Side-chain substitutions in an antibody Fv against XisI

A lysine on a helix, with a tyrosine beside it and another a turn away, is the most distinctive residue of this site on the XisI protein from Cyanobacteriota. The binder is an antibody Fv, followed here through a ranked series of variants. Every structure and outcome comes from a computational model's reading of the interface, and none is measured in a laboratory.

Target sequence: MDKLTQYREAVQKLLSQYASDDHSDDQVEVQLIFDVDRDHYQWMNVGWQGFDRVYRCIIHIDIKDGKIWIQQNLTDQNPAEELIKMGVAREDIVLGLQPPYKRPYTDYGVA

Starting design: VH: EVTLKESGPALVKPTQTLTLTCTFSGFSLRYTNFNAGWIRQPPGKALEWLANILAGNLKVYNPSLKNRLTISKDTSKNQVVLTMTNMDPVDTATYYCARQGSDDFSVWGQGTMVTVSS VL: DIQMTQSPSSLSASVGDRVTITCLASEDISNKLAWYQQKPGKAPKLLIYAADKLESGVPSRFSGSGSGTDYTLTISSLQPEDFATYYCQQGGIESFTFGGGTKVEIK

Here is the predicted structure of the unmutated complex.
Amino acid sequence: MDKLTQYREAVQKLLSQYASDDHSDDQVEVQLIFDVDRDHYQWMNVGWQGFDRVYRCIIHIDIKDGKIWIQQNLTDQNPAEELIKMGVAREDIVLGLQPPYKRPYTDYGVA
Amino acid sequence: EVTLKESGPALVKPTQTLTLTCTFSGFSLRYTNFNAGWIRQPPGKALEWLANILAGNLKVYNPSLKNRLTISKDTSKNQVVLTMTNMDPVDTATYYCARQGSDDFSVWGQGTMVTVSS
Amino acid sequence: DIQMTQSPSSLSASVGDRVTITCLASEDISNKLAWYQQKPGKAPKLLIYAADKLESGVPSRFSGSGSGTDYTLTISSLQPEDFATYYCQQGGIESFTFGGGTKVEIK
């Protein structure tokens, strides 16, 4: 199995596990949006809580040039460390949600 | 409008583990990007940074203390939590939590005094 | 790790005086510097961020300047409520470091 196929499977499995455990119950839907052709992977919450509109990207992960980019994470979880447990190389993970000047100091990849 | 309040024990014995909580009011931690941290101040001494938790659940620790510190968030309780192991009398200080701006601490809690003694 | 040398450690001044406090970083910190005011028994309060930007609600008599390793907090006309200890802080690289503080006493 090549690295890119492995990384795609890891990201989809991770987001599926996280989303199945989320209890944004009632009138809020969990939507997994996987664009495998362009390597964009999202967990969205969409719906209503009373009078409050819920329209929110909870996690956004891209795969670009063989690296996994964590673009958004609003959870208490650490998707980067979970991906490492699944066999992703630490240097192949980029914390895209941190500004570029901080990335060399995160112990992850820098792109 | 956003306020922070530290809570935890006022007295800890040497070698024990300290757990402090920072409760946010006027701001929900769930589903938001935020940065927060902990700073301490021994009586009559300067401020010392301990740890930050950053957007995306990235954690950064003071290198001299990193083996003793754990920072986390509990969004169900709207809290940021600090754990410090192997407490010593030199760790006696007022402990503050703060919301981090860019590279500064913009909103501070009132602080909680922790005394470490037999 | 980056050291912050703050001077003076204390000073006394009269109401209306111009007061300057300096902070020297052990290496270039690219204007990632903040100034705090702390009154006895209270938490620090942010005054200046990014070396020269005034925090909302802070009186305009406070100003920050400097670049590279040398930074200055100025109080253009000292007021009675400015009795406090002032701290500089570098941050945004790998860690956060505070200066030793400057106690400002009103005569």
């Amino acid at each position: 199995m090549d690295k890119l196929t492995q990384y795609r499977e890891a990201v989809q499995k991770l987001l599926s596990q996280y989303a199945s455990d989320d209890h944004s119950d009632d009138q809020v839907e969990v939507q997994l949006i996987f664009d495998v052709d362009r390597d964009h992977y999202q967990w969205m919450n969409v719906g209503w809580q009373g009078f409050d509109r819920v329209y929110r990207c909870i996690i956004h992960i891209d795969i670009k040039d063989g690296k996994i980019w964590i673009q958004q994470n609003l959870t208490d979880q650490n998707p980067a460390e979970e991906l490492i447990k699944m066999g992703v190389a630490r240097e192949d993970i980029v914390l895209g949600l941190q500004p570029p000047y901080k990335r060399p100091y995160t112990d992850y990849g820098v792109a | 409008e956003v306020t922070l309040k530290e809570s935890g024990p006022a007295l800890v014995k040497p070698t024990q583990t300290l757990t402090l909580t920072c409760t946010f009011s006027g701001f929900s931690l769930r589903y938001t990007n935020f940065n927060a941290g902990w700073i301490r101040q021994p009586p009559g001494k300067a401020l010392e940074w301990l740890a930050n938790i950053l957007a995306g659940n990235l954690k950064v620790y003071n290198p001299s203390l990193k083996n003793r510190l754990t920072i986390s968030k509990d969004t169900s309780k709207n809290q940021v939590v600090l754990t410090m192991t192997n407490m010593d009398p030199v760790d006696t200080a007022t402990y503050y939590c703060a919301r981090q701006g860019s590279d500064d601490f913009s909103v501070w809690g009132q602080g909680t005094m922790v005394t470490v003694s037999s | 790790d980056i050291q912050m040398t703050q001077s003076p450690s204390s000073l006394s001044a009269s109401v209306g005086d111009r007061v300057t406090i300096t902070c020297l970083a052990s290496e270039d910190i690219s204007n990632k510097l903040a100034w705090y005011q702390q009154k006895p028994g209270k938490a620090p309060k942010l005054l200046i961020y990014a070396a020269d930007k005034l925090e909302s609600g802070v009186p305009s008599r406070f100003s920050g300047s400097g670049s590279g390793t040398d930074y200055t907090l100025t109080i253009s006309s000292l007021q009675p409520e400015d009795f406090a200890t002032y701290y500089c802080q570098q941050g945004g690289i790998e860690s956060f470091t505070f200066g030793g503080g400057t106690k400002v006493e009103i005569k």

Numbering is sequential along each chain. Binder residues carry the prefix VH or VL, and unprefixed residues belong to the target.

In the starting model, VH D103 forms a salt bridge with that lysine, K102, and a hydrogen bond with Y101. VL K32 also rests against Y101, while VL I93 and VL E94 meet Y105. Elsewhere, VH Y31 covers R56, I58 and L74, CDR-H2 runs past N73, D76, Q77, L95 and Q98, and the VH framework reaches T75 and D76.

1. With VH L54H, the binder is predicted to hold the target about as firmly as the starting design does. The CDR-H2 leucine only grazes Q98, and histidine grazes both Q98 and K102. Neither side chain engages much of the target, which probably explains the tie. Leucine stays.

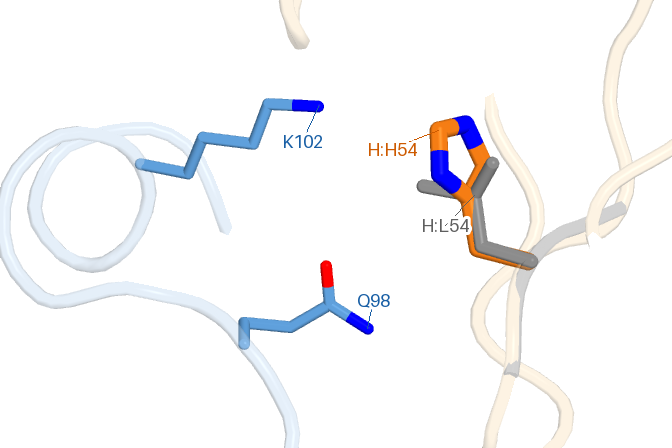
VH L54H near target Q98 and K102, with the old side chain in gray, the new one in orange and target residues in blue. Here and below, any dashes link polar atoms that lie close in one sampled model; some don't hold up in repeat predictions, and the text doesn't count them.

2. Given VL I93T, the candidate is expected to surpass the starting design in binding. Threonine keeps this CDR-L3 position against Y105, and the backbones of VL T93 and VL G91 now hydrogen-bond to K102. A smaller side chain that is still branched may let the loop settle closer to the lysine. The substitution is carried forward.

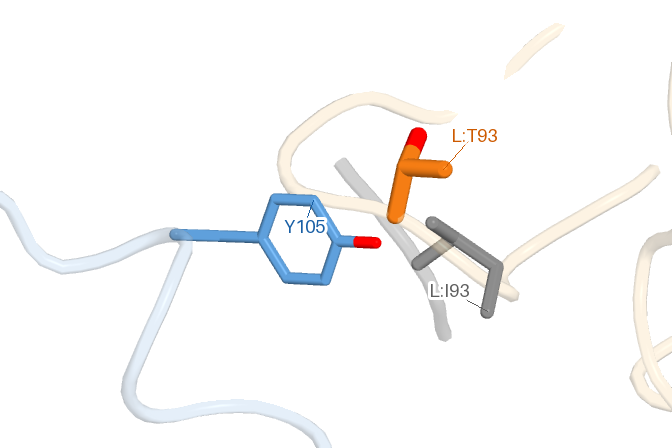
VL I93T beside target Y105.

3. The VH G56L candidate is predicted to bind far less tightly than the best design so far. The CDR-H2 glycine makes a backbone hydrogen bond to N73, whereas with leucine the model cannot place the binder reliably. Glycine needs little room and allows unusual backbone angles, and either property could matter here. It is retained.

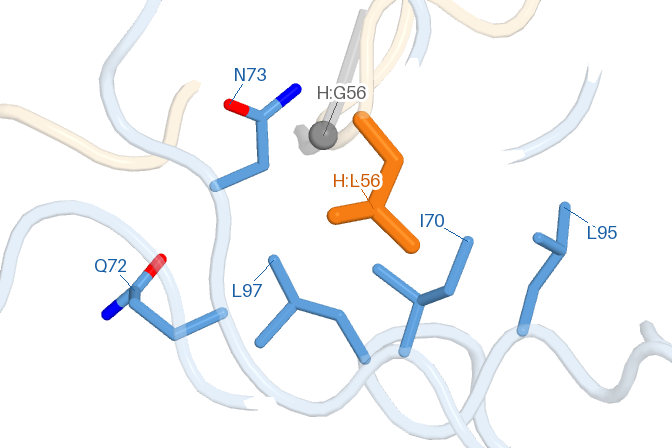
VH G56L among target I70, Q72, N73, L95 and L97.

4. For VH T32P, predicted binding is greatly diminished. The CDR-H1 threonine only brushes L74, yet proline leaves no trustworthy model of the complex. Because proline restricts the backbone and lacks an amide hydrogen, a disturbed loop is a likelier cause than the loss of so light a contact. Threonine stays.

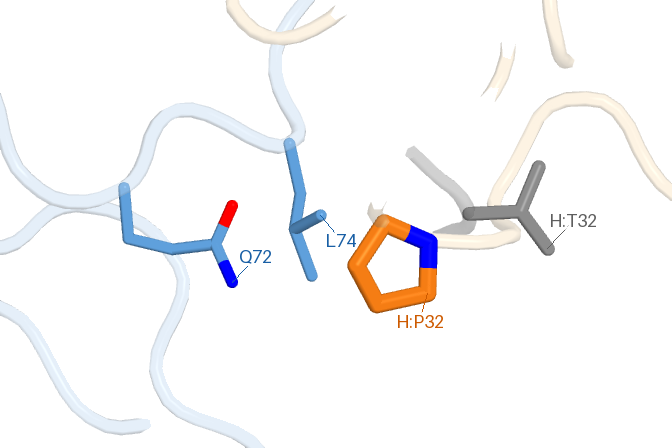
VH T32P near target Q72 and L74.

5. After VL F96W, the binder shows about the same computed affinity as the best design so far. The CDR-L3 phenylalanine skims K102, while tryptophan finds no lasting contact. The backbone bonds from VL G91 and VL T93 to K102 disappear, as does the packing of VH N57 against Q77. The contacts do not explain why these losses cost so little, and the candidate is set aside.

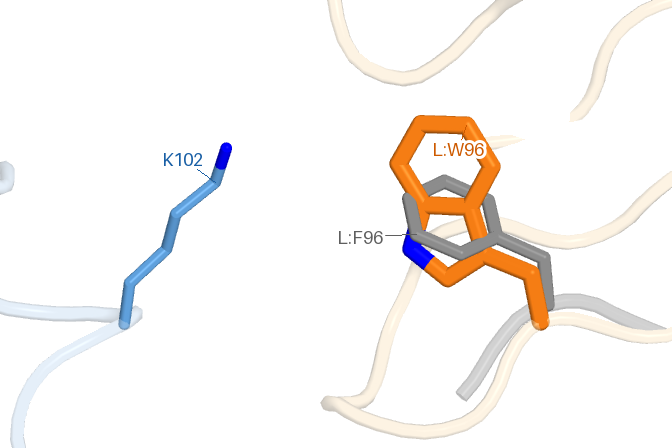
VL F96W near target K102.

6. Between the best design so far and VH T32F, neither is clearly the better predicted binder. Phenylalanine, like threonine, makes only a glancing contact with L74. VH A55 gains packing against L97 while VH Y31 loses it against I58, changes that may offset each other. The position appears to have room for a large side chain, but threonine is kept.

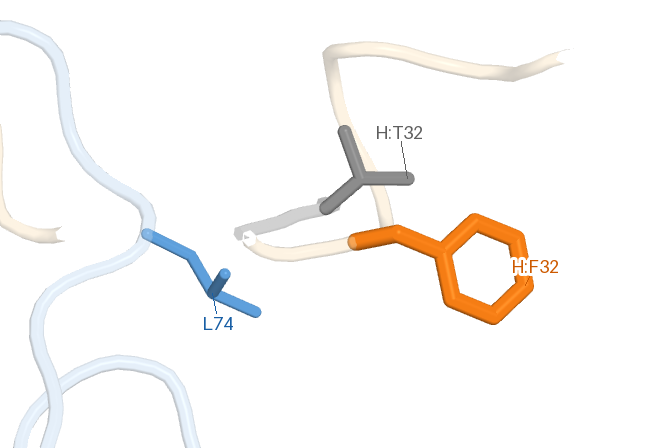
VH T32F beside target L74.

7. With VL E94L, the binder is predicted to hold the target more firmly. Glutamate at this CDR-L3 position lies against Y105 alone, whereas leucine spans K102, Y105 and T106. A nonpolar side chain plausibly suits the tyrosine ring, the threonine methyl and the lysine's hydrocarbon stem. The gain comes even though VL G91 and VL T93 lose their backbone bonds to K102 and VH N57 loses its packing against Q77. Leucine is carried forward alongside VL T93.

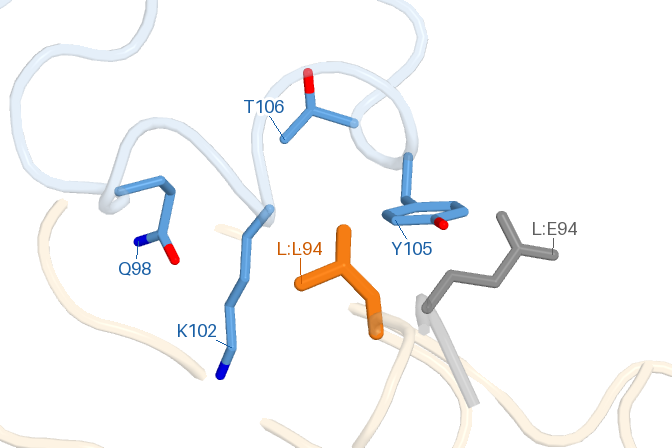
VL E94L with target Q98, K102, Y105 and T106.

8. Given VL F96L, the candidate is expected to roughly equal the best design so far in binding. In this background, neither phenylalanine nor leucine touches the target consistently. A backbone hydrogen bond appears between VH S102 and K102 but brings no evident benefit, so phenylalanine stays.

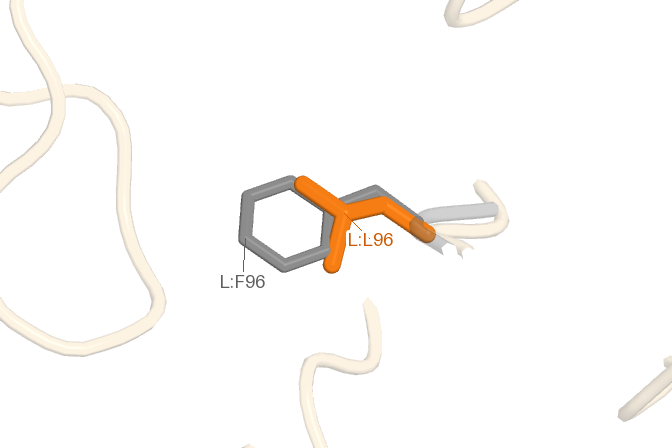
VL F96L, with no target residue close enough to be drawn.

9. The VL G92L candidate should, by prediction, bind more tightly than the best design so far. The CDR-L3 glycine hardly reaches Y105, while leucine lies against it and makes a backbone hydrogen bond to K102. The bonds from VL G91 and VL T93 to K102 also return. The added side chain may both cover the tyrosine and steady the loop around the lysine. It joins VL T93 and VL L94 in the design.

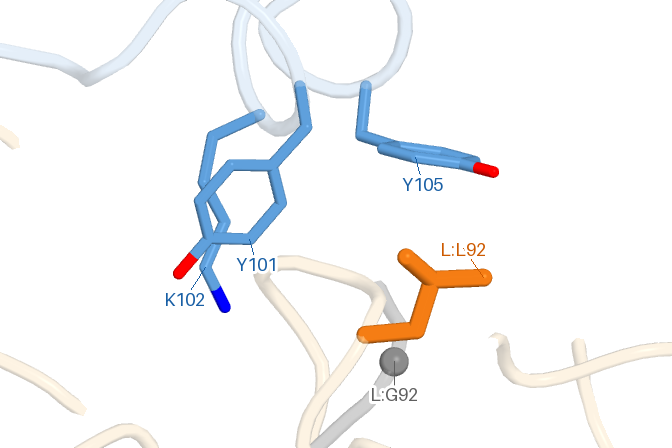
VL G92L with target Y101, K102 and Y105.

10. For VL T93F, predicted binding is diminished. Phenylalanine keeps both the backbone bond to K102 and the contact with Y105, and VL L92 gains packing against Y101, so the contacts do not account for the loss. Since threonine also outranks isoleucine, the position may prefer a small or polar side chain. Threonine is retained.

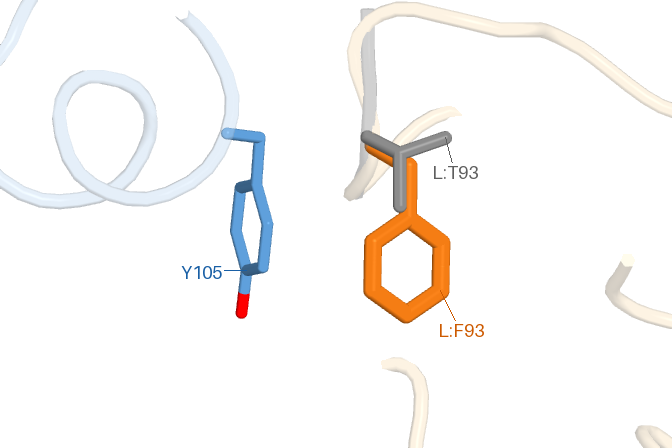
VL T93F beside target Y105.

11. After VH Y31G, computed affinity is about level with the best design so far. The CDR-H1 tyrosine lies across R56, I58 and L74, while glycine only skims R56 and L74, and a hydrogen bond from VH N33 to Q72 is lost too. An extensive contact can apparently contribute little on balance. With nothing gained, tyrosine stays.

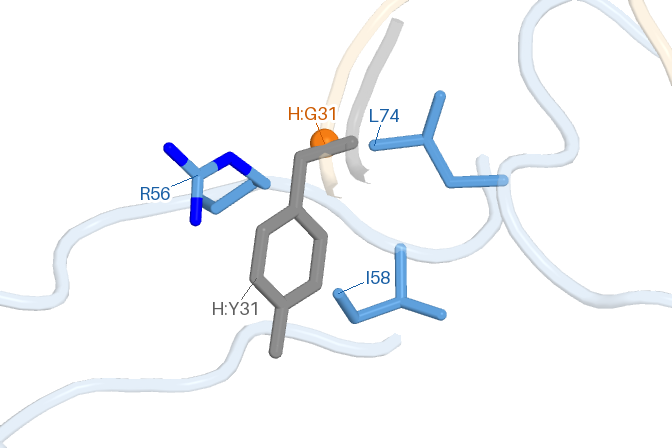
VH Y31G with target R56, I58 and L74.

12. Between the best design so far and VL L94E, the better predicted binder is the former, by a wide margin. The restored glutamate contacts Y105 and T106 but gives up leucine's packing against K102, and it forms no salt bridge there despite the opposite charge. New packing of VL L92 against Y101 does not compensate. This reversal supports a nonpolar preference at the position, and leucine is kept.

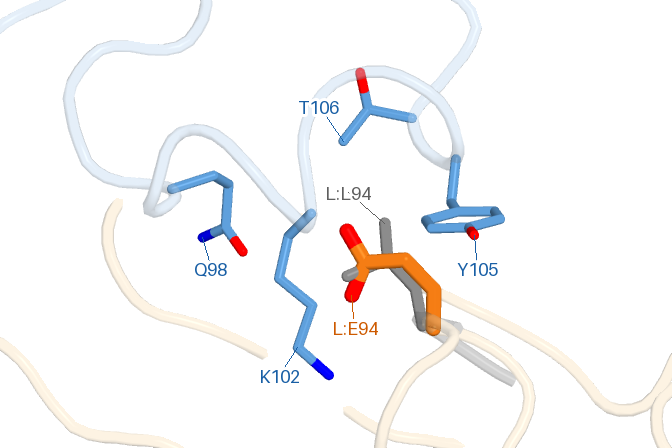
VL L94E with target Q98, K102, Y105 and T106.

13. With VH D103T, the binder is predicted to hold the target less firmly. The CDR-H3 aspartate rests against Y101, hydrogen-bonds to it and pairs its charge with K102, whereas neutral threonine merely brushes Y101. VL T93 loses its backbone bond to K102, although VH S102 gains one and VL L92 meets Y101. The missing aspartate interactions probably outweigh those gains, and the candidate is dropped.

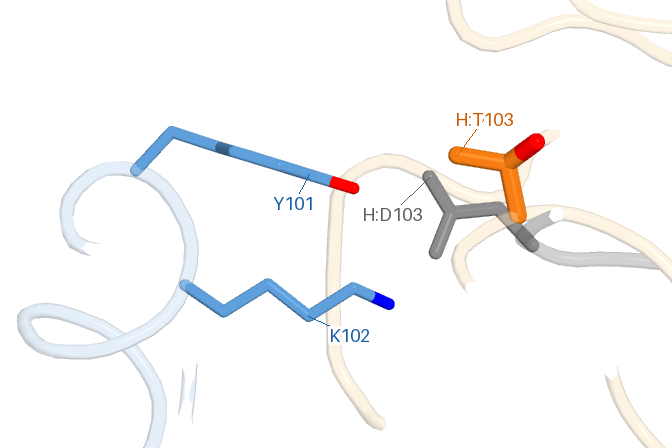
VH D103T near target Y101 and K102.

14. Given VH D103F, the candidate is expected to fall short of the best design so far in binding. Phenylalanine only grazes Y101 and K102, with neither the hydrogen bond nor the salt bridge, and VL T93 again loses its bond to K102. An aromatic ring can in principle stack with tyrosine or attract lysine, but here it seems a poor substitute for the charge. Aspartate stays.

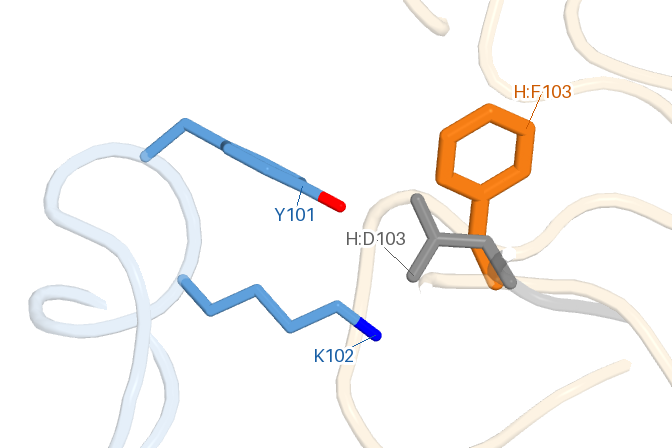
VH D103F near target Y101 and K102.

15. VH T32P, now tried with the revised CDR-L3, is predicted to bind less tightly than the best design so far. This time the complex can be modelled, and proline trades threonine's faint contact with L74 for faint ones with Q72 and L97. VH Y31 loses its packing against R56 and I58, VH N33 loses its bond to Q72, and VH R30 approaches the likewise positive R56, though VH A55 gains contact with L97. Since removing the VH Y31 side chain is tolerated, loop distortion or charge repulsion seems the likelier cause. Threonine is kept.

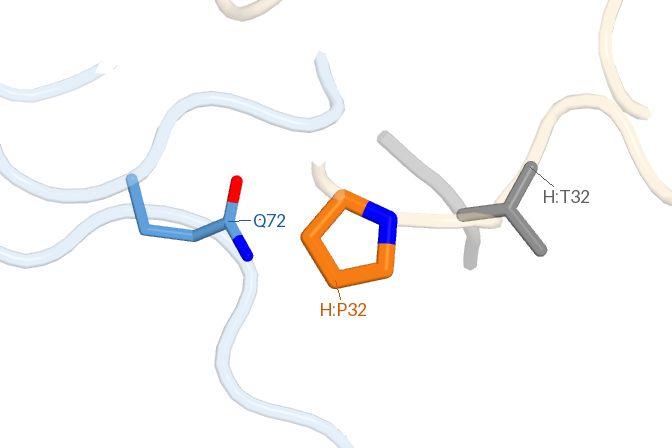
VH T32P near target Q72, with the old binder laid onto the new pose.

16. After VH D103Y, the binder shows a large loss in computed affinity. Tyrosine makes only slight contact with Y101, and the aspartate's hydrogen bond and salt bridge are gone. A backbone bond from VH S102 to K102 and packing of VL L92 against Y101 do not rescue it. Every replacement tried here removes the negative charge and ranks lower, though the contacts leave unclear why tyrosine fares worst. Aspartate is retained.

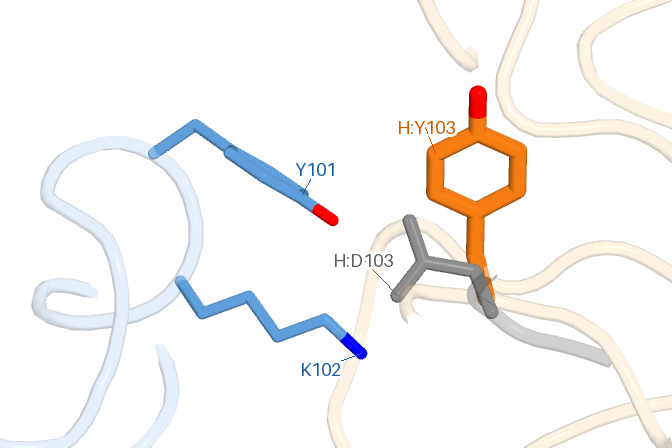
VH D103Y near target Y101 and K102.

17. For VL F96K, predicted binding is diminished. Where phenylalanine lightly touches K102, lysine brings a second positive charge close to it. VH D103 loses its packing against Y101, and VL T93 its bond to K102. Uncharged tryptophan and leucine are both tolerated here, which points to repulsion as the likely cause. Phenylalanine stays.

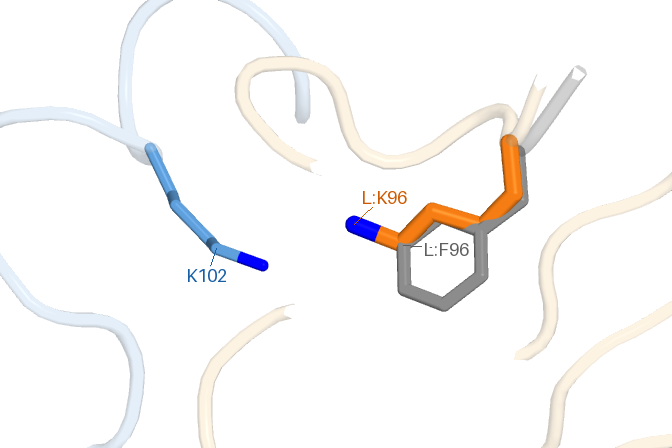
VL F96K near target K102.

18. Between the best design so far and VH L58F, neither stands out as the better predicted binder. The CDR-H2 leucine sits against L95 and Q98, and phenylalanine keeps both while also reaching T106. VH A55 gains packing against L97 as well, but the wider contact brings no clear advantage, so leucine is kept.

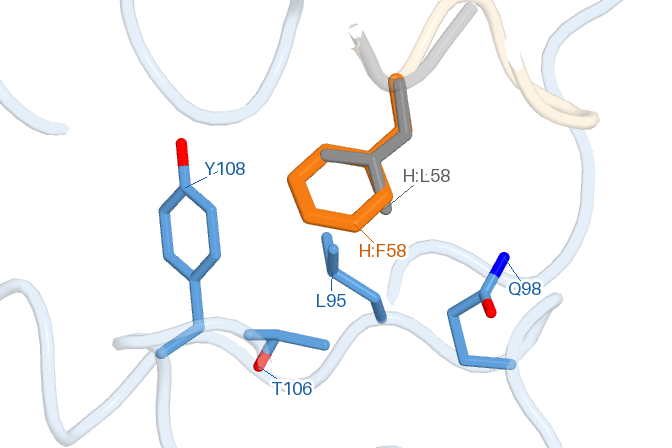
VH L58F with target L95, Q98, T106 and Y108.

The best design overall carries VL G92L/I93T/E94L with VH unchanged. It is predicted to bind far better than the starting design, and its interface is modelled with confidence.

Final design: VH: EVTLKESGPALVKPTQTLTLTCTFSGFSLRYTNFNAGWIRQPPGKALEWLANILAGNLKVYNPSLKNRLTISKDTSKNQVVLTMTNMDPVDTATYYCARQGSDDFSVWGQGTMVTVSS VL: DIQMTQSPSSLSASVGDRVTITCLASEDISNKLAWYQQKPGKAPKLLIYAADKLESGVPSRFSGSGSGTDYTLTISSLQPEDFATYYCQQGLTLSFTFGGGTKVEIK

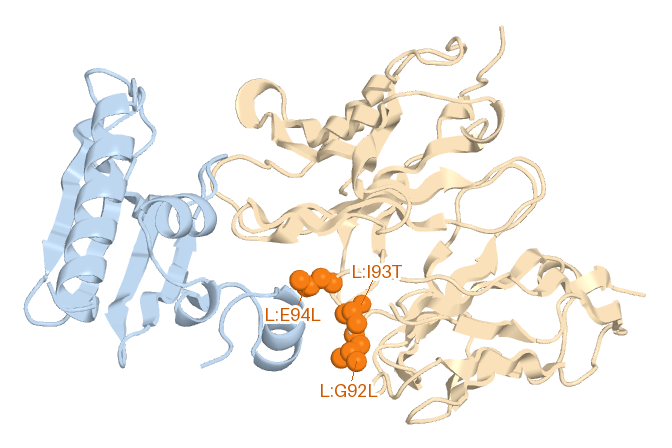
The whole final complex, with the target in pale blue, the binder in pale orange and the side chains that differ from the start as orange spheres.

The predictions favor a binder that surrounds K102 and covers its helical neighbors Y101, Y105 and T106. They favor aspartate at VH 103, to pair with K102 and hydrogen-bond to Y101, and leucines at VL 92 and VL 94, to cover the nonpolar surface around Y105. Between the leucines, a small polar threonine suits VL 93, in a loop whose backbone bonds to K102. Charge appears to help only where it is well placed, since an acid is preferred at VH 103 but costly at VL 94.

Away from the helix, the predictions favor keeping glycine at VH 56, next to N73, while VH 31, VH 54 and VH 58 each accept the alternative tried. The changes to avoid are leucine at VH 56, proline at VH 32, a bulky ring at VL 93, glutamate at VL 94, a positive charge at VL 96 and neutral replacements for VH D103.